# Antibody Fv edits against an HK97 gp10 family phage protein

The surface this antibody covers is built from two stretches of the target, an HK97 gp10 family phage protein from Streptomyces. One is a helix that ends in a Gly-Leu-Gly turn and runs into an acidic loop. The other lies toward the C-terminus and contributes several hydrophobic side chains and a glutamate.

Target sequence: MSAAATRRARRRAAATVLRTRRAENRAHRDAATRVKVSDFLAGLGMEEQDINRFGSWAGKYIVSEYRAANYGHEPRKTRKRTKPVKGYPEGRWIKVNIYRATDPALIAGARKYKRTAEYVPAA

Starting Fv: VH: QVQLVQSGAEVKKPGASVKVSCKASGYTFTNYFIHWVRQAPGQGLEWMGLINILFNFAKYNEKFRGKATMTSDTSASTAYMELSSLRSDDTAVYYCARPAKVKRPLDYWGQGTTVTVSS VL: DIVMTQSPSTLSASVGDRVTITCKASQDISNYLAWYQQKPGKAPKLLISDVSKLQSGVPSRFSGSGSGTEFTLTISSLQPDDFATYFCQQLSGSSLTFGQGTKLEIK

In silico complex, binder last:
Amino acid sequence: MSAAATRRARRRAAATVLRTRRAENRAHRDAATRVKVSDFLAGLGMEEQDINRFGSWAGKYIVSEYRAANYGHEPRKTRKRTKPVKGYPEGRWIKVNIYRATDPALIAGARKYKRTAEYVPAA
Amino acid sequence: QVQLVQSGAEVKKPGASVKVSCKASGYTFTNYFIHWVRQAPGQGLEWMGLINILFNFAKYNEKFRGKATMTSDTSASTAYMELSSLRSDDTAVYYCARPAKVKRPLDYWGQGTTVTVSS
Amino acid sequence: DIVMTQSPSTLSASVGDRVTITCKASQDISNYLAWYQQKPGKAPKLLISDVSKLQSGVPSRFSGSGSGTEFTLTISSLQPDDFATYFCQQLSGSSLTFGQGTKLEIK
């Protein structure tokens, strides 16, 4: 193998390392900035009582906007423990949607629900 | 102790721009909004808008849309308001203030930044 | 925008007097009303939230009342330290507007 061929192989390997590191950094950033609908609504300034009452419907508007923007794909989910319920005094594990904090569906969905529209900028 | 410290007084000519800073300390910066309020000489208080630091969006009083731009730098715990195309009637004291939530009153205030626009 | 109208614009009173300042909203704002005190050269100070809830450290001679469209700030026995300008603010609408202010002068 010539010296020139060796230098070319090193440059390709270095480029691959940089590309991999950039992909890993993006994935780490994305995971670290994901929020549940309840976290998003709290960050908008909604009181906990109102989040408990209206959060499920707000979630329906948000997931509808997400599906429309993502070819019908479902958002990622995480596990959450519920409050105590019959047969489960420590609560139950359920799956809930999570979104990047910058996901346009969060604002767009909240804008379409009467109970959350006042907390976001007008279109 | 919660504290908002604003940048110093500015003297500008008509047509210029100015960027006022508001450095926050004593709390988790991303957990609270920052509002901007102005007061022209001898006049009352005027709400200009707010920035939601956590989600990085601003909500403006329509009177100031296009005039004011509200931003933040979370790494510096600092909010900014830029005023463009300054006119003499933009002469005022500009305050930053923090509520707990959107529908909560402004319980912490900066010391104010005087902006004077004169030809 | 919701317009907040304060009356009077200027009020002269003596130490010991009972003082009432009125704030009227152009539409129903429920209980989303706050009162602020401002002294010359200083930032405003929150006195009262939710119509009637005194902020920590505010003297008990201050009180607030009202609902819907008409609200009052009362100082039961005016003290020299109460010489200031007072503002109401509504927190119901999309813009969080202030009243024009009431300057309280002590005679």

Every structure here is predicted, and every binding outcome is inferred from those structures without any measurement. Numbering runs sequentially along each chain.

At the start, the heavy chain makes the contacts. Its Phe33 in CDR-H1 lies against target Leu44 and Gly45. In CDR-H2, Asn52 hydrogen bonds to the backbone of target Gly43, Phe55 covers target Phe40 and Gly43, Phe57 meets target Leu44, Ile107 and Pro121, and Lys59 hydrogen bonds to the backbone of target Glu118. In CDR-H3, Val102 rests on target Gly45, while Lys101 and Lys103 form salt bridges with target Glu47 and Glu118, respectively. Each mutant is made from the best design so far, the incumbent, and compared with it.

## Heavy-chain F57K+K103F

All told, the F57K+K103F mutant is predicted to bind the target far more weakly. It puts a charge where heavy-chain Phe57 sits among hydrophobic side chains, and a ring where heavy-chain Lys103 pairs with target Glu118. Both look like chemical mismatches, but the mutant has no reliable pose and the two effects cannot be separated. The starting design remains the incumbent.

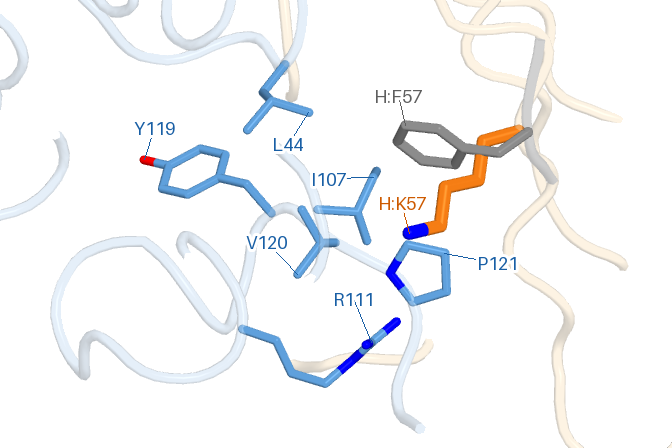
Heavy-chain F57K laid onto the earlier pose, with the old side chain gray, the new one orange, and target residues including Leu44, Ile107, Arg111 and Pro121 blue. Here and below, any dashes link polar atoms that lie close in one sampled model; a bond that most other predictions lack is treated as absent in the text.

## Heavy-chain P99Q+V102M

The P99Q+V102M mutant shows a large gain in predicted affinity. Where heavy-chain Val102 simply rests on target Gly45, Met102 makes a backbone-to-backbone hydrogen bond with it and also reaches target Tyr119, linking the two stretches of the site. Elsewhere, heavy-chain Lys59 settles against target Val120 and Pro121, and heavy-chain Lys101 loses its salt bridge to target Glu47.

The longer, flexible methionine is the tempting explanation, since neither residue at heavy-chain position 99 keeps a contact with the target. Still, removing a proline could let CDR-H3 rearrange, so the credit belongs to the pair. Both edits are carried forward.

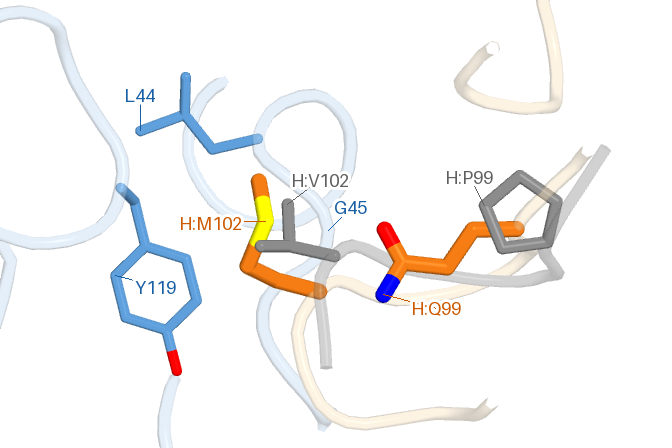
Heavy-chain P99Q+V102M, with target Leu44, Gly45 and Tyr119.

## Heavy-chain R104W

Carrying R104W, the antibody is expected to bind far worse than the incumbent. In the incumbent, heavy-chain Arg104 of CDR-H3 supplies the salt bridge to target Glu47, whereas tryptophan finds no lasting partner. The pose also shifts. Heavy-chain Phe33 leaves target Leu44 and Gly45, heavy-chain Phe55 trades target Leu44 for Val35 and Asp39, and heavy-chain Leu54 meets target Ala101. Lost charge and added bulk probably both contribute, and the edit is dropped.

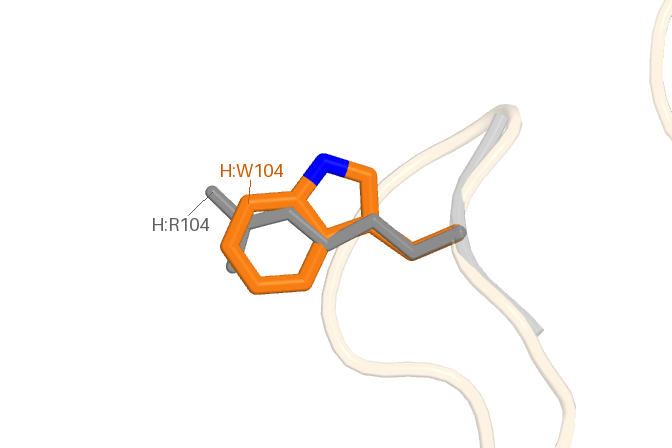
Heavy-chain R104W, with the old binder laid onto the new pose and no target residue near enough to draw.

## Heavy-chain F55Q+K101F

In the modelled complex, F55Q+K101F binds much less favorably than the incumbent. Before the edits, heavy-chain Phe55 covers target Phe40, Gly43 and Leu44, and heavy-chain Lys101 lies along target Gly45 and Glu47. The mutant cannot be placed with confidence. Plausibly glutamine is a poor cover for the nonpolar helix end, and phenylalanine a poor neighbor for the acidic loop. Neither edit is kept.

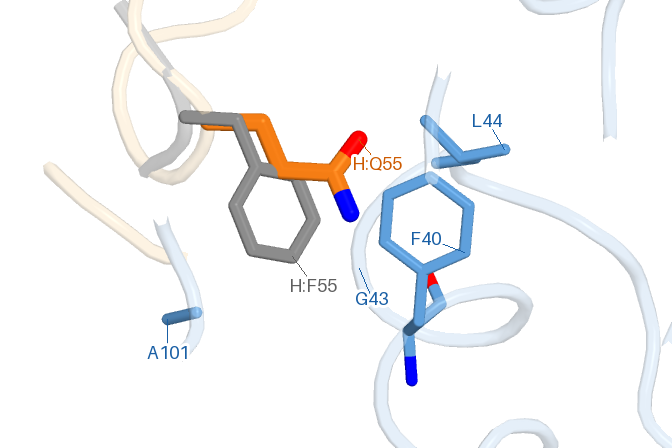
Heavy-chain F55Q laid onto the earlier pose, beside target Phe40, Gly43, Leu44 and Ala101.

## Heavy-chain F57K+M102I

Of the incumbent and the F57K+M102I mutant, the better predicted binder is the incumbent, by a wide margin. Heavy-chain Phe57 by now touches target Leu44, Ile107, Val120 and Pro121, an unwelcoming setting for lysine. At heavy-chain position 102, the shorter, branched isoleucine may not reach target Tyr119 as methionine does. Without a trustworthy pose, both ideas remain inferences. The incumbent stays.

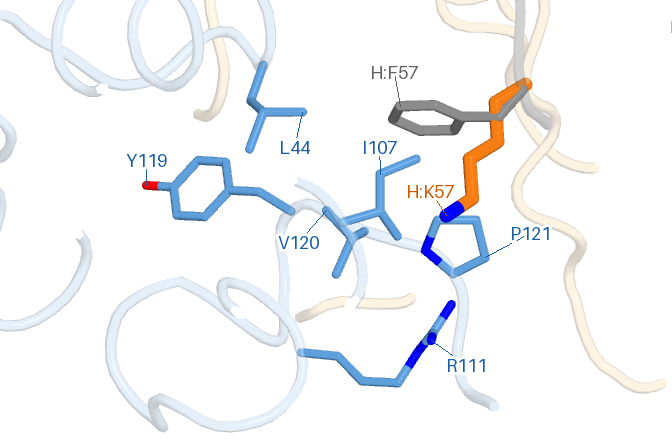
Heavy-chain F57K laid onto the earlier pose, among target Leu44, Ile107, Arg111, Tyr119, Val120 and Pro121.

## Heavy-chain K101R+K103N

Overall, K101R+K103N is computed to bind the target much more weakly. Arginine preserves the charge of heavy-chain Lys101 beside target Gly45 and Glu47, but asparagine cannot replace the salt bridge from heavy-chain Lys103 to target Glu118. That loss is one suspect and the larger arginine head is another. No dependable pose emerges to decide between them, and both edits are discarded.

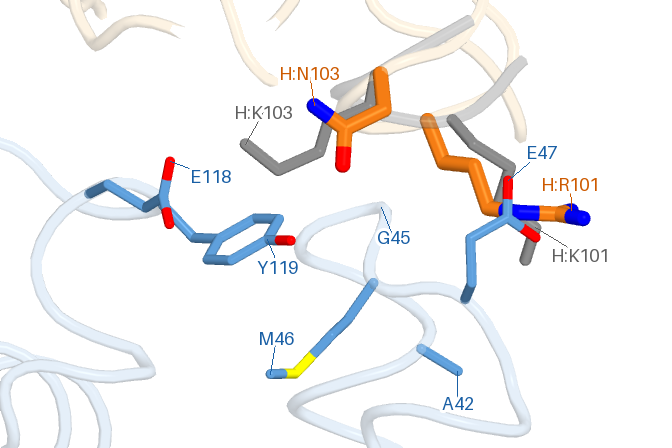
Heavy-chain K101R+K103N laid onto the earlier pose, with target residues including Gly45, Glu47, Glu118 and Tyr119.

## Heavy-chain F33Q + light-chain G93P

For F33Q+G93P, the prediction is a gain in affinity. Heavy-chain Phe33 lies against target Leu44 and Gly45, while its replacement, Gln33, only grazes those two and Gly43. In CDR-L3, light-chain Gly93 has no persistent contact, but Pro93 sits against target Glu118 and Tyr119. Proline adds nonpolar surface and may stiffen the loop, although neither edit is tested alone.

The salt bridge from heavy-chain Lys103 to target Glu118 disappears here, so a design can improve without it. This mutant becomes the incumbent.

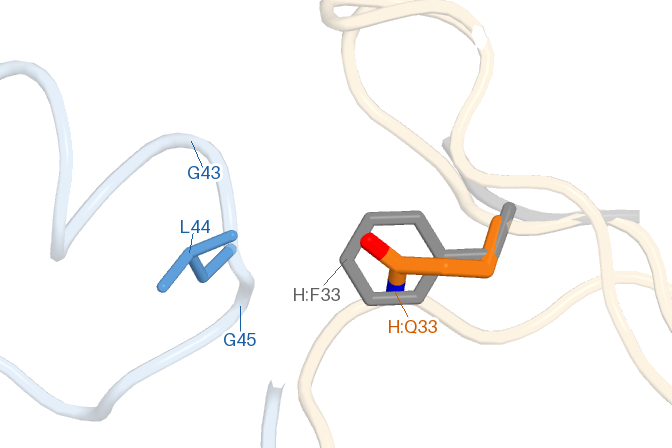
Heavy-chain F33Q beside target Gly43, Leu44 and Gly45.

## Heavy-chain F57Y+K101V

With F57Y+K101V, the antibody is predicted to bind worse than the incumbent. Heavy-chain Tyr57 keeps target Leu44 and Pro121 and adds a hydrogen bond to the backbone of target Tyr119, but gives up target Ile107. Heavy-chain Val101 still touches target Glu47, though it lacks the lysine's charge and its contact with target Gly45. Heavy-chain Leu54 also picks up target Gly43. Apparently the new contacts do not repay the losses, and the edits are not retained.

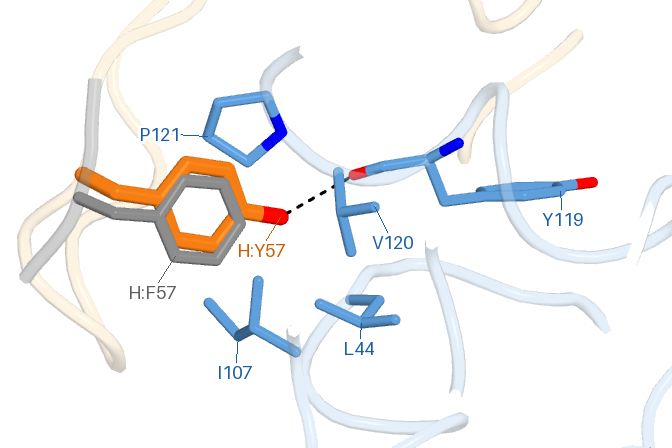
Heavy-chain F57Y, with target Leu44, Ile107, Tyr119, Val120 and Pro121.

## Heavy-chain K101Q + light-chain P93R

Between the incumbent and K101Q+P93R, the stronger modelled binder is the incumbent. Heavy-chain Gln101 holds on to target Gly45 but loses Glu47. Light-chain Arg93 merely brushes target Glu118, where proline fits against both Glu118 and Tyr119, so placing a positive charge near this glutamate does not by itself make a salt bridge. A new hydrogen bond from heavy-chain Lys59 to the backbone of target Val120 seems insufficient compensation. Neither edit goes forward.

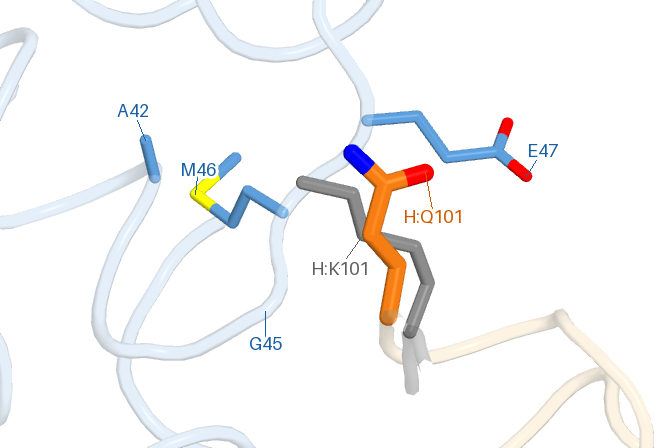
Heavy-chain K101Q near target Ala42, Gly45, Met46 and Glu47.

## Heavy-chain F57V+K59H

Taken together, the edits F57V+K59H greatly weaken predicted binding. In the incumbent, heavy-chain Phe57 spans target Leu44, Ile107 and Pro121, while heavy-chain Lys59 hydrogen bonds to the backbone of target Glu118 and runs along target Val120 and Pro121. Shortening both side chains probably loosens the hold of CDR-H2 on the C-terminal stretch, but the mutant's placement is too uncertain to read contacts from. The incumbent is unchanged.

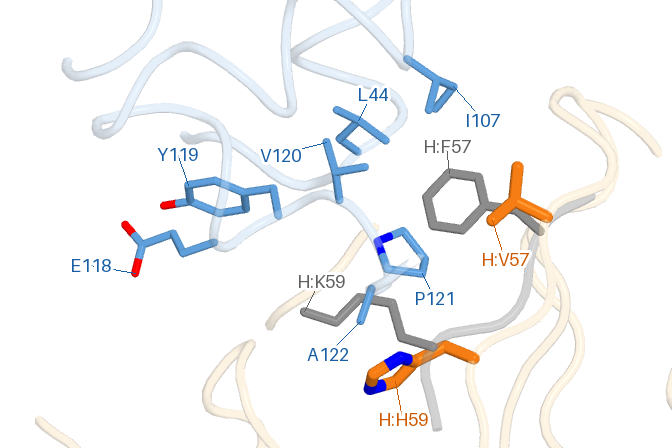
Heavy-chain F57V+K59H, with target residues including Leu44, Ile107, Glu118, Val120 and Pro121.

## Heavy-chain L54K

The L54K mutant gives a gain in computed affinity. Heavy-chain position 54 sits in CDR-H2 at the rim of the interface, where leucine and lysine alike only skim target Gly43, so the contacts do not explain the result. Lysine may suit an exposed position better, or feel the site's acidic residues from a distance. The edit joins the incumbent.

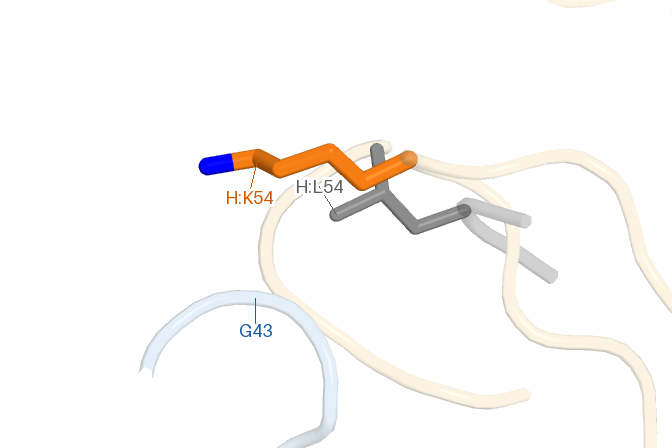
Heavy-chain L54K beside target Gly43.

## Heavy-chain R104M + light-chain P93H

Carrying R104M+P93H, the antibody is modelled to bind far worse than the incumbent. The salt bridge from heavy-chain Arg104 to target Glu47 dwindles to a glancing touch by methionine. Light-chain Pro93 has only marginal contact with target Glu118 in this incumbent, as does His93 in the mutant. Heavy-chain Lys59 gains a hydrogen bond to the backbone of target Val120. The lost charge pair is the likelier cause, though histidine cannot be excluded, and both edits are dropped.

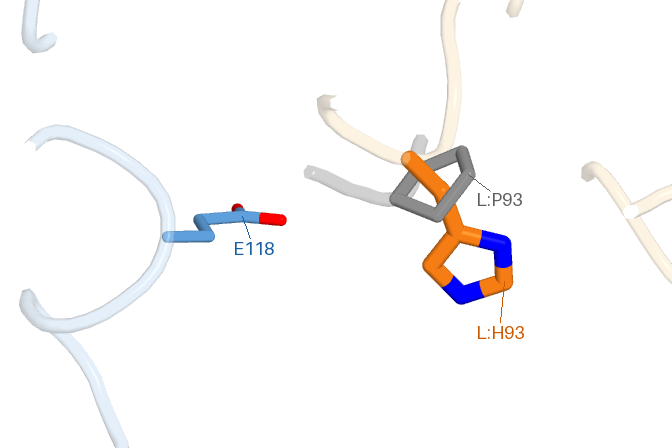
Light-chain P93H beside target Glu118.

## Heavy-chain F57V

In the predicted complex, F57V binds much less favorably than the incumbent. Heavy-chain Phe57 touches target Leu44, Ile107, Val120 and Pro121, and valine reaches only Pro121. Other heavy-chain residues gain contacts: Phe55 with target Leu44, Lys59 with the backbone of target Val120, and Lys103 through a salt bridge to target Asp50. Because this edit stands alone, it suggests that hydrophobicity is not enough and that the patch needs the breadth of the ring. Phenylalanine stays.

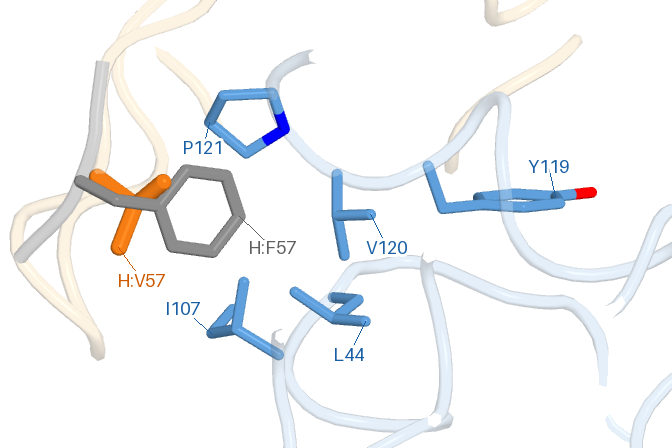
Heavy-chain F57V, with target Leu44, Ile107, Tyr119, Val120 and Pro121.

## Heavy-chain R104T

Of the incumbent and R104T, the incumbent is expected to be the better binder. Heavy-chain Thr104 is short and neutral, and makes no sustained contact in place of the arginine's salt bridge to target Glu47. Heavy-chain Lys103 gains a salt bridge with target Asp50, which apparently does not make up the difference. The penalty is smaller than for tryptophan, perhaps because threonine is easier to accommodate. The edit is not kept.

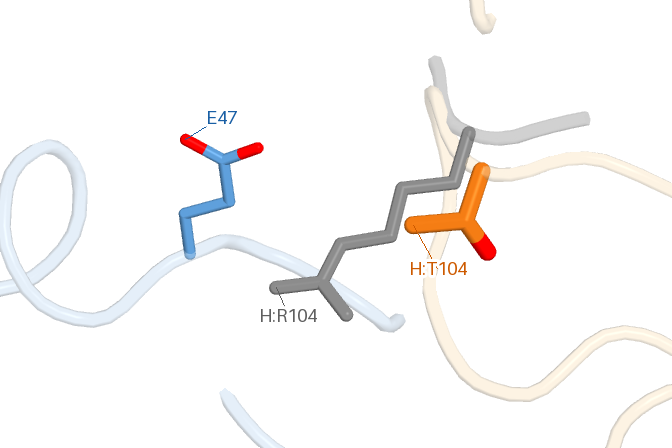
Heavy-chain R104T beside target Glu47.

## The final design and what the target wants

The best design of the series carries heavy-chain F33Q+L54K+P99Q+V102M and light-chain G93P. It is predicted to bind far better than the start, with a confidently modelled interface.

Final Fv: VH: QVQLVQSGAEVKKPGASVKVSCKASGYTFTNYQIHWVRQAPGQGLEWMGLINIKFNFAKYNEKFRGKATMTSDTSASTAYMELSSLRSDDTAVYYCARQAKMKRPLDYWGQGTTVTVSS VL: DIVMTQSPSTLSASVGDRVTITCKASQDISNYLAWYQQKPGKAPKLLISDVSKLQSGVPSRFSGSGSGTEFTLTISSLQPDDFATYFCQQLSPSSLTFGQGTKLEIK

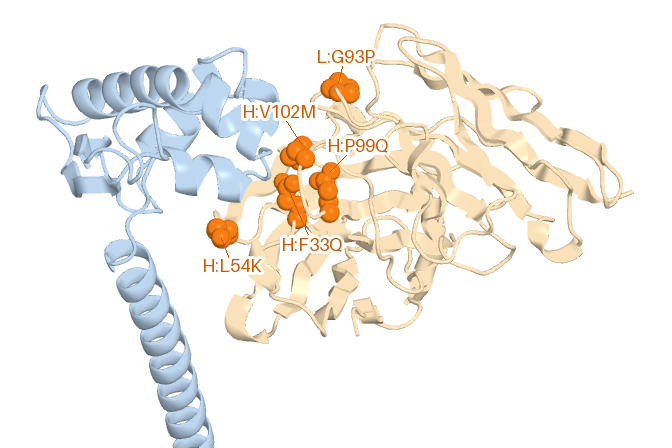
The whole final complex, with the target pale blue, the binder pale orange, and side chains that differ from the start as orange spheres.

The predictions favor an aromatic core in CDR-H2. The clearest case is heavy-chain Phe57, spanning target Leu44, Ile107, Val120 and Pro121. Beside it, heavy-chain Phe55 covers target Phe40 and Gly43, and heavy-chain Lys59 lies against target Val120, though each is varied only within a pair of edits. Heavy-chain Asn52 keeps its hydrogen bond to the backbone of target Gly43 and is never varied.

In CDR-H3, they favor a flexible nonpolar residue flanked by positive charges. Heavy-chain Met102, which arrives together with Gln99, pairs its backbone with target Gly45 and reaches target Tyr119. Heavy-chain Arg104 forms a salt bridge with target Glu47, with heavy-chain Lys101 alongside, and heavy-chain Lys103 again pairs with target Glu118 in the final complex. Of these charges, the arginine has the firmest support.

The rim has more latitude, accepting polar residues at heavy-chain positions 33 and 54 and proline at light-chain position 93. What the predictions disfavor is shrinking the core rings, making them polar or charged, or neutralizing the CDR-H3 side chains that face the target's glutamates.